The starting design is a 63-residue minibinder with two helices, and the model finds no definite way for it to sit on its target, an Smr domain-containing protein from Betaproteobacteria. All the structures and binding effects here are computed, so however believable they look, none is a measurement.

Target: MNPSPMSWDIGADIEDEQSFLRGGVNPDLLRKLRRGQWTIQAELDLHHHTQDEAHEALSEFVRTARVADWRCVRIVHGKGLSSHMKIPVLRGKVRRWLQQKEEVLAYCEPRPNGGGSGAVLVLLRGAK

Starting binder: QKEEIEALKEPLKSFFRLLRKIEKKLKKAKKNGGDKDEIEDLENSKRSFEFAIKNIEKAIKAQ

The predicted pose of the binder on its target:
């Protein structure tokens, strides 16, 4: 008479959104990304833009990276320490937009000296 | 080679358009008493798009 709670289902909602690895991608790539072992080839700072502006800029930036064969880029979206409603929305949305782009293999939060929670490091598919 | 250059023209146009939107916001903020923090934030945003444009232009030159 002890019905099981729904706890077996809890991981999906509280999983670590700090990092992402696309299915089938070598996990060592994410480990190297976390350690800062990729050269950052370009950076885009979105944190002063509206959601629509940031989405457009991100999409065009990823397109540019594919043509230029950039493998590792940094995207700054803001830490959200001083604004309760606006900042959580942009940070989460950038990560979701990145997951939706097939060009993105992995992302993670950079170490504090690389931007910390205000940025994301992104690893992209190589052109070759 | 022509295809790669053509593929970068749309991102370049898009970033110039967004840069112009930021410049308009910055001009209005300076003209009508936007506070110092708002102006600095807009200037940082302007620099971000200028940097992105530079990277695209570098990619065009590198082929």
């Amino acid at each position: 008479m002890n019905p099981s709670p729904m706890s077996w289902d809890i991981g999906a909602d509280i999983e670590d959104e700090q990092s992402f690895l696309r299915g089938g991608v070598n996990p060592d790539l994410l480990r190297k990304l976390r350690r800062g072992q990729w050269t950052i080839q370009a950076e885009l700072d979105l944190h002063h833009h509206t959601q629509d502006e940031a989405h457009e800029a991100l999409s065009e930036f990823v397109r540019t990276a594919r043509v230029a064969d950039w493998r590792c880029v940094r995207i700054v979206h803001g830490k959200g320490l001083s604004s309760h409603m606006k900042i959580p929305v942009l940070r989460g949305k950038v990560r979701r937009w990145l997951q939706q782009k097939e060009e993105v293999l992995a992302y993670c939060e950079p170490r504090p000296n690389g931007g910390g929670s205000g940025a994301v490091l992104v690893l992209l598919r190589g052109a070759k | 080679q022509k295809e790669e250059i053509e593929a970068l023209k749309e991102p370049l146009k898009s970033f110039f358009r967004l840069l112009r939107k930021i410049e308009k916001k910055l001009k209005k903020a300076k003209k009508n008493g936007g506070d110092k923090d708002e102006i600095e934030d807009l200037e940082n945003s302007k620099r971000s798009f200028e940097f992105a444009i530079k990277n695209i232009e570098k990619a065009i030159k590198a082929q």

Swaps are always in the binder, and I mark the target's residues as such.

The first mutant, E10→I in helix 1 with S48→D in helix 2, is less likely to bind, by the model. Neither version settles on the target, so there are no dependable contacts to explain it.

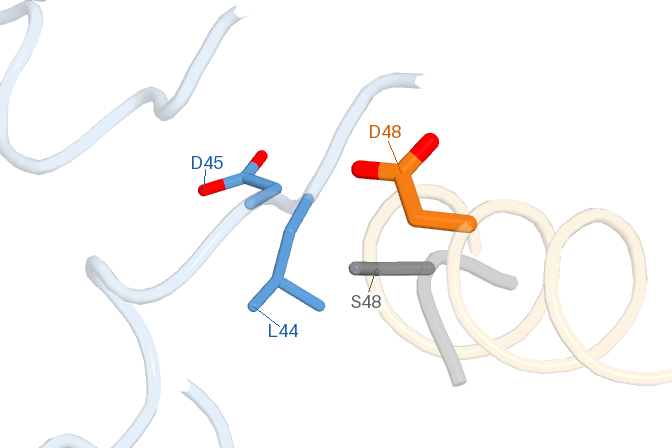
S48→D near target L44 and D45, with the old side chain gray, the new one orange and the target's residues blue. Only one of the repeated predictions is pictured each time, with dashes for its possible hydrogen bonds; a bond that most other predictions lack is treated as absent in the text.

L8→N, F15→Y and D41→E together are inferior by the score. Two of these make hydrophobic side chains more polar, but with the placement still uncertain, the cause is unclear.

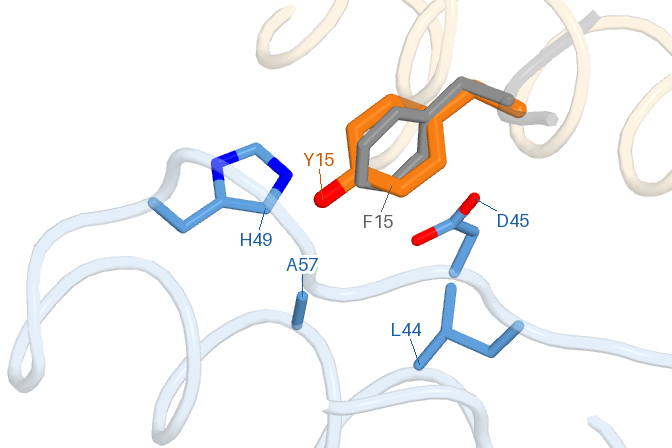
F15→Y near target L44, H49 and A57, with the old binder laid onto the new pose.

F49→Y leaves predicted affinity about level. It does yield a definite pose, with the helix 2 tyrosine lying against target L44, D45 and H49 and hydrogen bonding to H49 and the D45 backbone. With no overall gain, though, F49 stays.

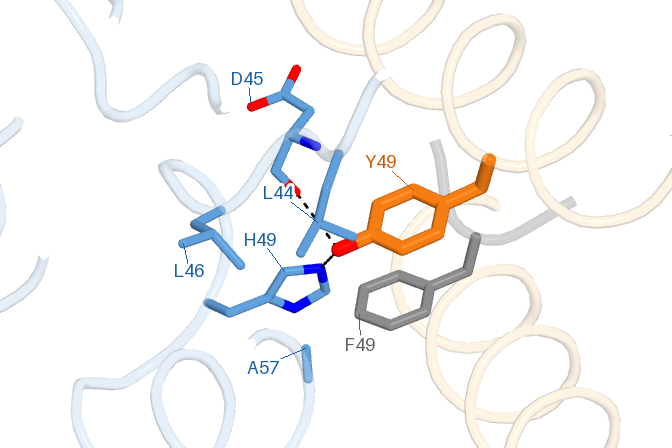
F49→Y among target L44, D45, L46, H49 and A57.

S14→P with L18→E is expected to reduce affinity. Proline can disrupt helix 1 and glutamate replaces a greasy side chain with a charge, but without a reliable pose these are only guesses.

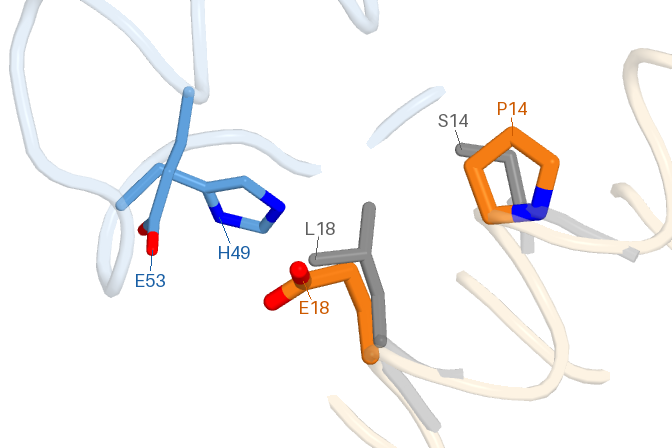
L18→E and S14→P with target H49 and E53, the old binder laid onto the new pose.

S45→L alone is predicted to destabilize the complex. It trades a small hydroxyl side chain in helix 2 for hydrophobic bulk, though no trustworthy contacts show why that matters.

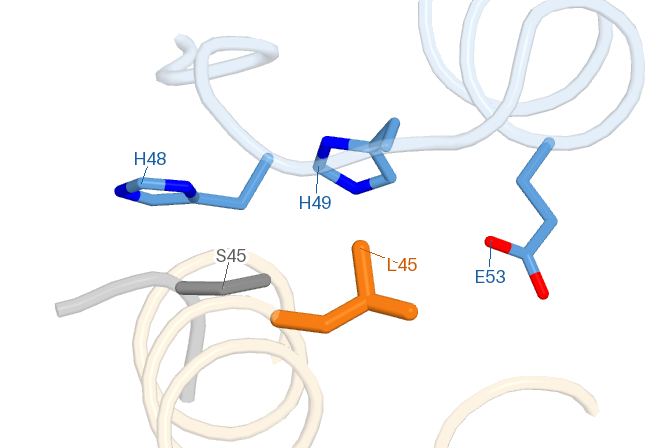
S45→L near target H48, H49 and E53.

R17→Q makes little difference by the score. Helix 1 loses a positive charge, and the binder remains unplaced.

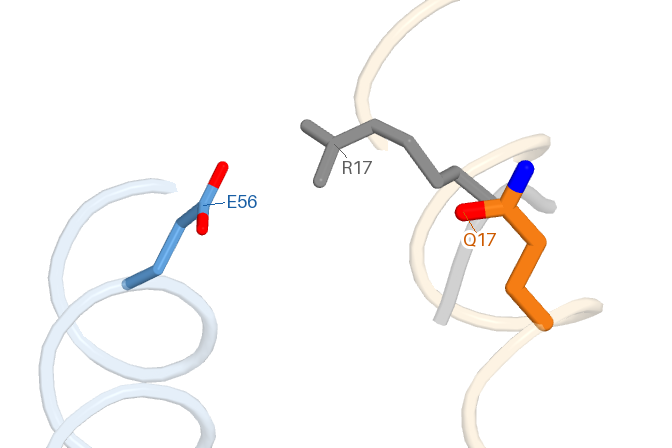
R17→Q near target E56.

K21→D plus I22→L is about as likely to bind as the start, by the model. Neither has a settled pose, so this says little about what the two helix 1 positions prefer.

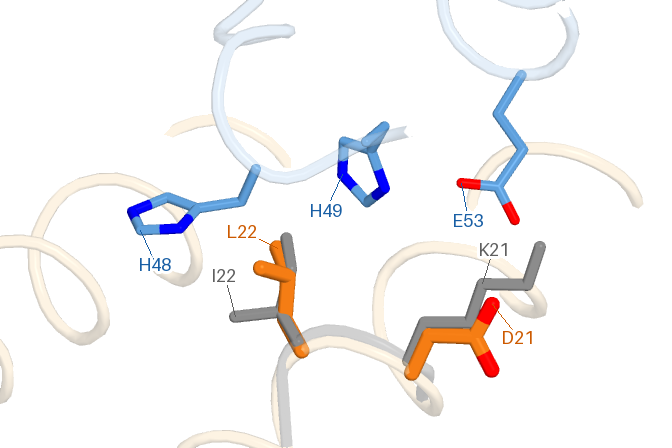
I22→L and K21→D near target H48, H49 and E53, with the old binder laid onto the new pose.

S14→V, K25→R and N55→Q are expected to enhance affinity, and this mutant becomes the running best. The binder now has a clear pose. In helix 1, V14 rests against E56 and E60 on the target's helix, while R25 forms a salt bridge with target E53 and hydrogen bonds to the backbone of target H48. In helix 2, Q55 hydrogen bonds to the target's Q41 backbone and lies against its A42 and W70. Valine adds nonpolar surface and glutamine adds reach, but the credit belongs to the trio.

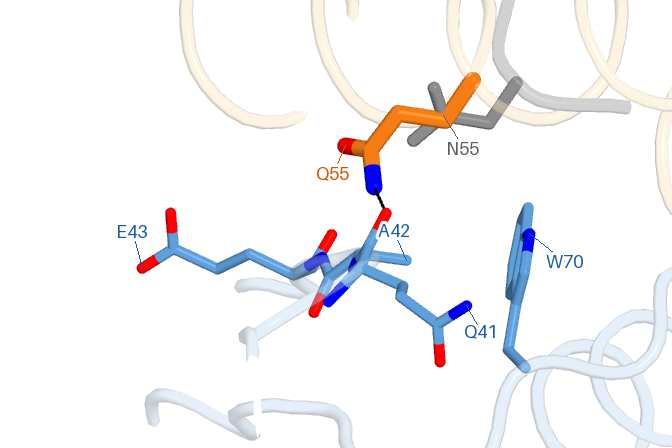
N55→Q with target Q41, A42, E43 and W70.

The combination F15→E, R25→S and I56→Y is far less likely to bind, by the model, and the pose dissolves. F15 had sat against target L44, A57 and F61, a hydrophobic patch where a carboxylate is presumably unwelcome. Serine also lacks the reach and charge of R25, and tyrosine may crowd the spot where I56 met target T64.

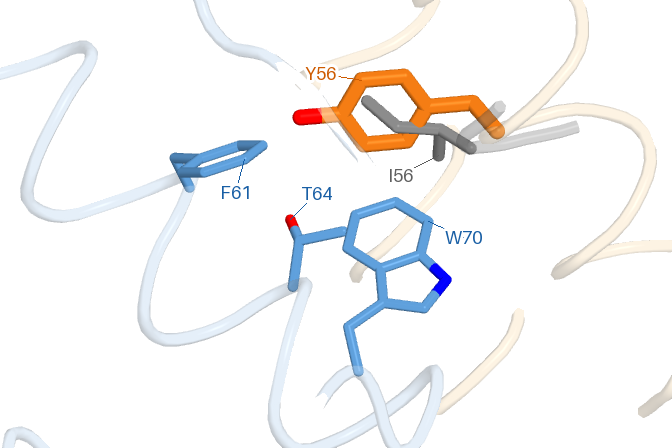
I56→Y near target F61, T64 and W70.

A7→E, E10→D and R17→S come out inferior by the score. E7 gains a salt bridge to target R66 and leans on target V67, which A7 only grazed, and position 10 remains at the fringe of target E60. However, S17 loses the arginine's salt bridge to target E56, which may outweigh the new one.

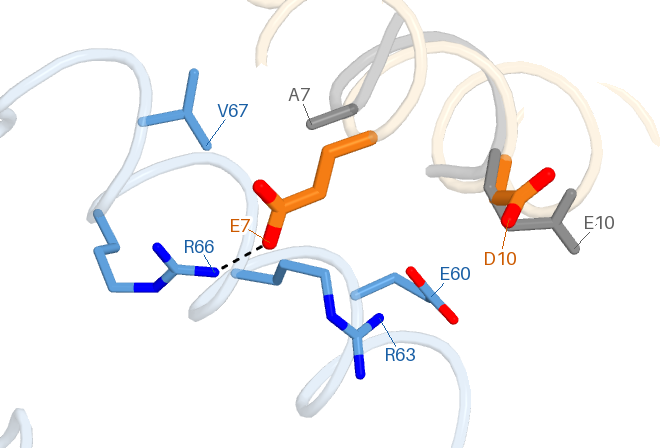
A7→E and E10→D with target E60, R63, R66 and V67.

A52→L with E57→K is predicted to stabilize the complex greatly, and both swaps join the running best. Alanine made no lasting contact, whereas leucine reaches from helix 2 to the rings of target F61 and W70. Position 57 stays off the target, so hydrophobic packing by L52 is the likelier cause, although the lysine's charge could contribute. Elsewhere, binder I22 picks up target H48, while binder E4 and S45 lose their packing against target V67 and H48, respectively.

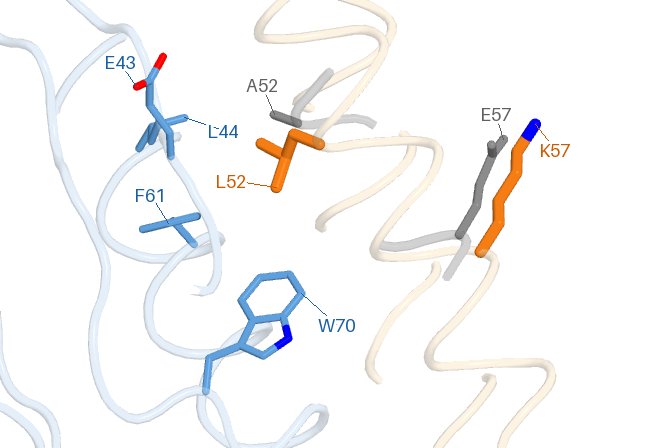
A52→L and E57→K with target E43, L44, F61 and W70.

Expected affinity hardly moves with R17→K and L42→F. Lysine keeps the salt bridge to target E56, and phenylalanine lies against target H48 just as leucine did. Both swaps preserve the chemistry, and neither is kept.

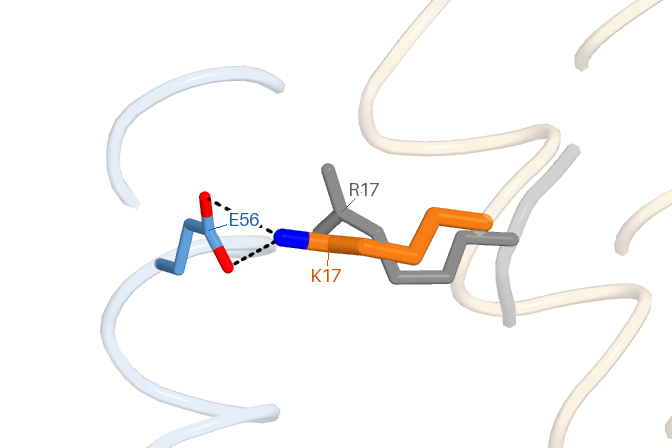
R17→K beside target E56.

L18→I, D41→S and L52→Y are far inferior by the score, and the model can no longer place the binder. L18 had rested on target H49 and E53, D41 had hydrogen bonded to target H47 and H48, and L52 had covered the aromatic pair. Altered branching, a lost carboxylate or an oversized ring could each be responsible.

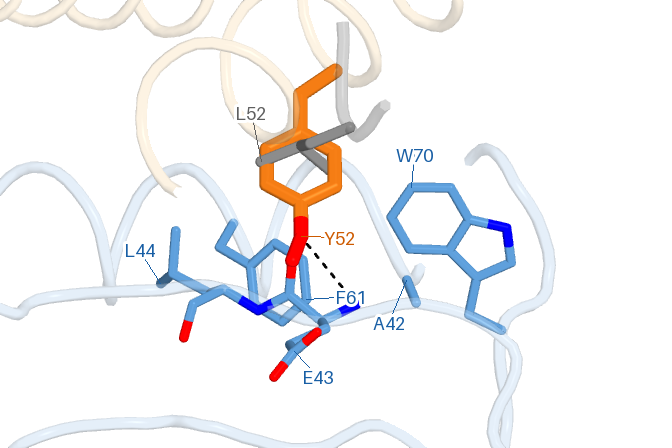
L52→Y near target A42, E43, L44, F61 and W70.

E4→G with P11→K is expected to reduce affinity sharply. P11 lay against target E60, but lysine presses against target R63, putting two positive charges together. Glycine gives up a faint touch on target V67 and may loosen helix 1. Binder L8 also comes off target T64, and the easing of a like-charge approach between binder E10 and target E60 evidently does not compensate.

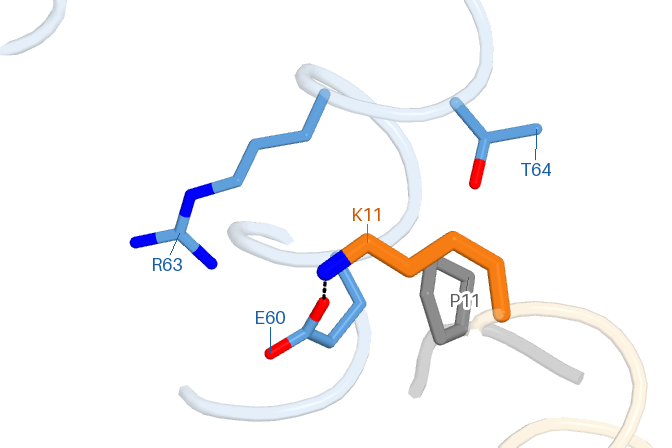
P11→K with target E60, R63 and T64.

Reverting three positions with V14→S, L52→A and Q55→N is predicted to destabilize the complex severely. S14 hydrogen bonds to target E56 and still meets target E60, and binder S48 gains a hydrogen bond to the target's E43 backbone. But A52 no longer reaches target F61 and W70, and the shorter N55 touches W70 while missing the target's Q41 backbone. The new hydrogen bonds seem a poor substitute for what is lost.

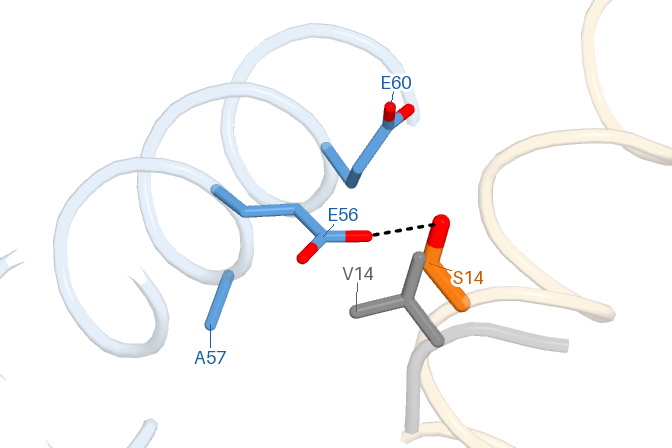
V14→S with target E56, A57 and E60.

P11→F, R25→K and L42→V are roughly even with the running best by the score. F11 spreads across target E60, R63 and T64, and K25 keeps the hydrogen bond to the target's H48 backbone. Meanwhile V42 only brushes target H48, binder L8 leaves target T64, and binder V14 leaves target E56. Gains and losses may cancel, and nothing is kept.

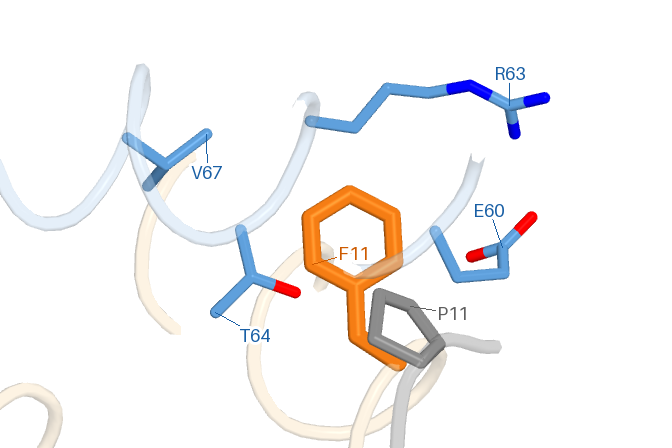
P11→F with target E60, R63, T64 and V67.

With P11→A alone, the binder is more likely to bind, by the model, and the swap is carried forward. Alanine only skims target E60 and T64, so the benefit is probably indirect, since removing a proline may let helix 1 sit more comfortably. Binder E4 regains target V67, binder R25 packs against target H48, and binder E10 no longer crowds target E60. Lysine and phenylalanine also removed the proline, but each brought charge or bulk along with other swaps.

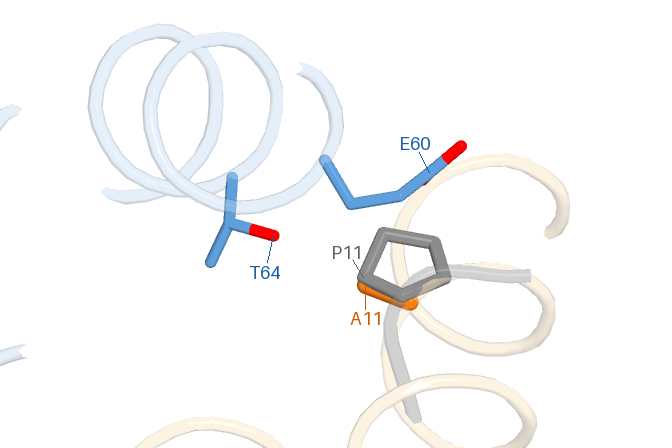
P11→A beside target E60 and T64.

That mutant is the best overall. It carries P11→A, S14→V, K25→R, A52→L, N55→Q and E57→K, has a well-defined predicted interface, and is far superior to the start by the score.

Final binder: QKEEIEALKEALKVFFRLLRKIEKRLKKAKKNGGDKDEIEDLENSKRSFEFLIKQIKKAIKAQ

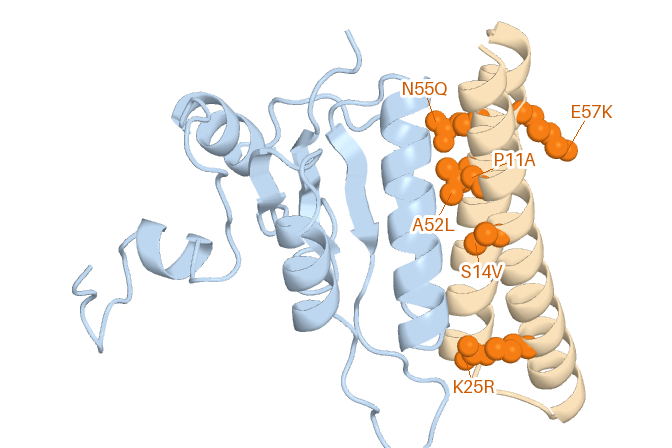
The whole final complex, with the target pale blue, the binder pale orange and the side chains that differ from the start as orange spheres.

For this target, the predictions favor a hydrophobic center: binder F15 and F49 around target L44, and leucine at 52 against target F61 and W70. Binder L8, V14, L18 and I56 extend the packing along the target's helix. The acidic stretch of that helix suits positive partners, with arginine or lysine at 17 for target E56 and lysine at 21 for target E53.

At the target's histidine loop, the models favor hydrogen bonds from binder D41 and a long basic side chain at 25, backed by hydrophobic residues at 22 and 42. Binder S45 and S48 hydrogen bond to target D45 and E43, Q55 reaches the target's Q41 backbone, and alanine works best at 11.

The predictions argue against proline at 11 and leucine at 45, though the latter was tried before the binder had a pose. More tentatively, since these came with other swaps, they disfavor a positive charge beside target R63, an acid at 15 or 18, and either alanine or tyrosine in place of L52.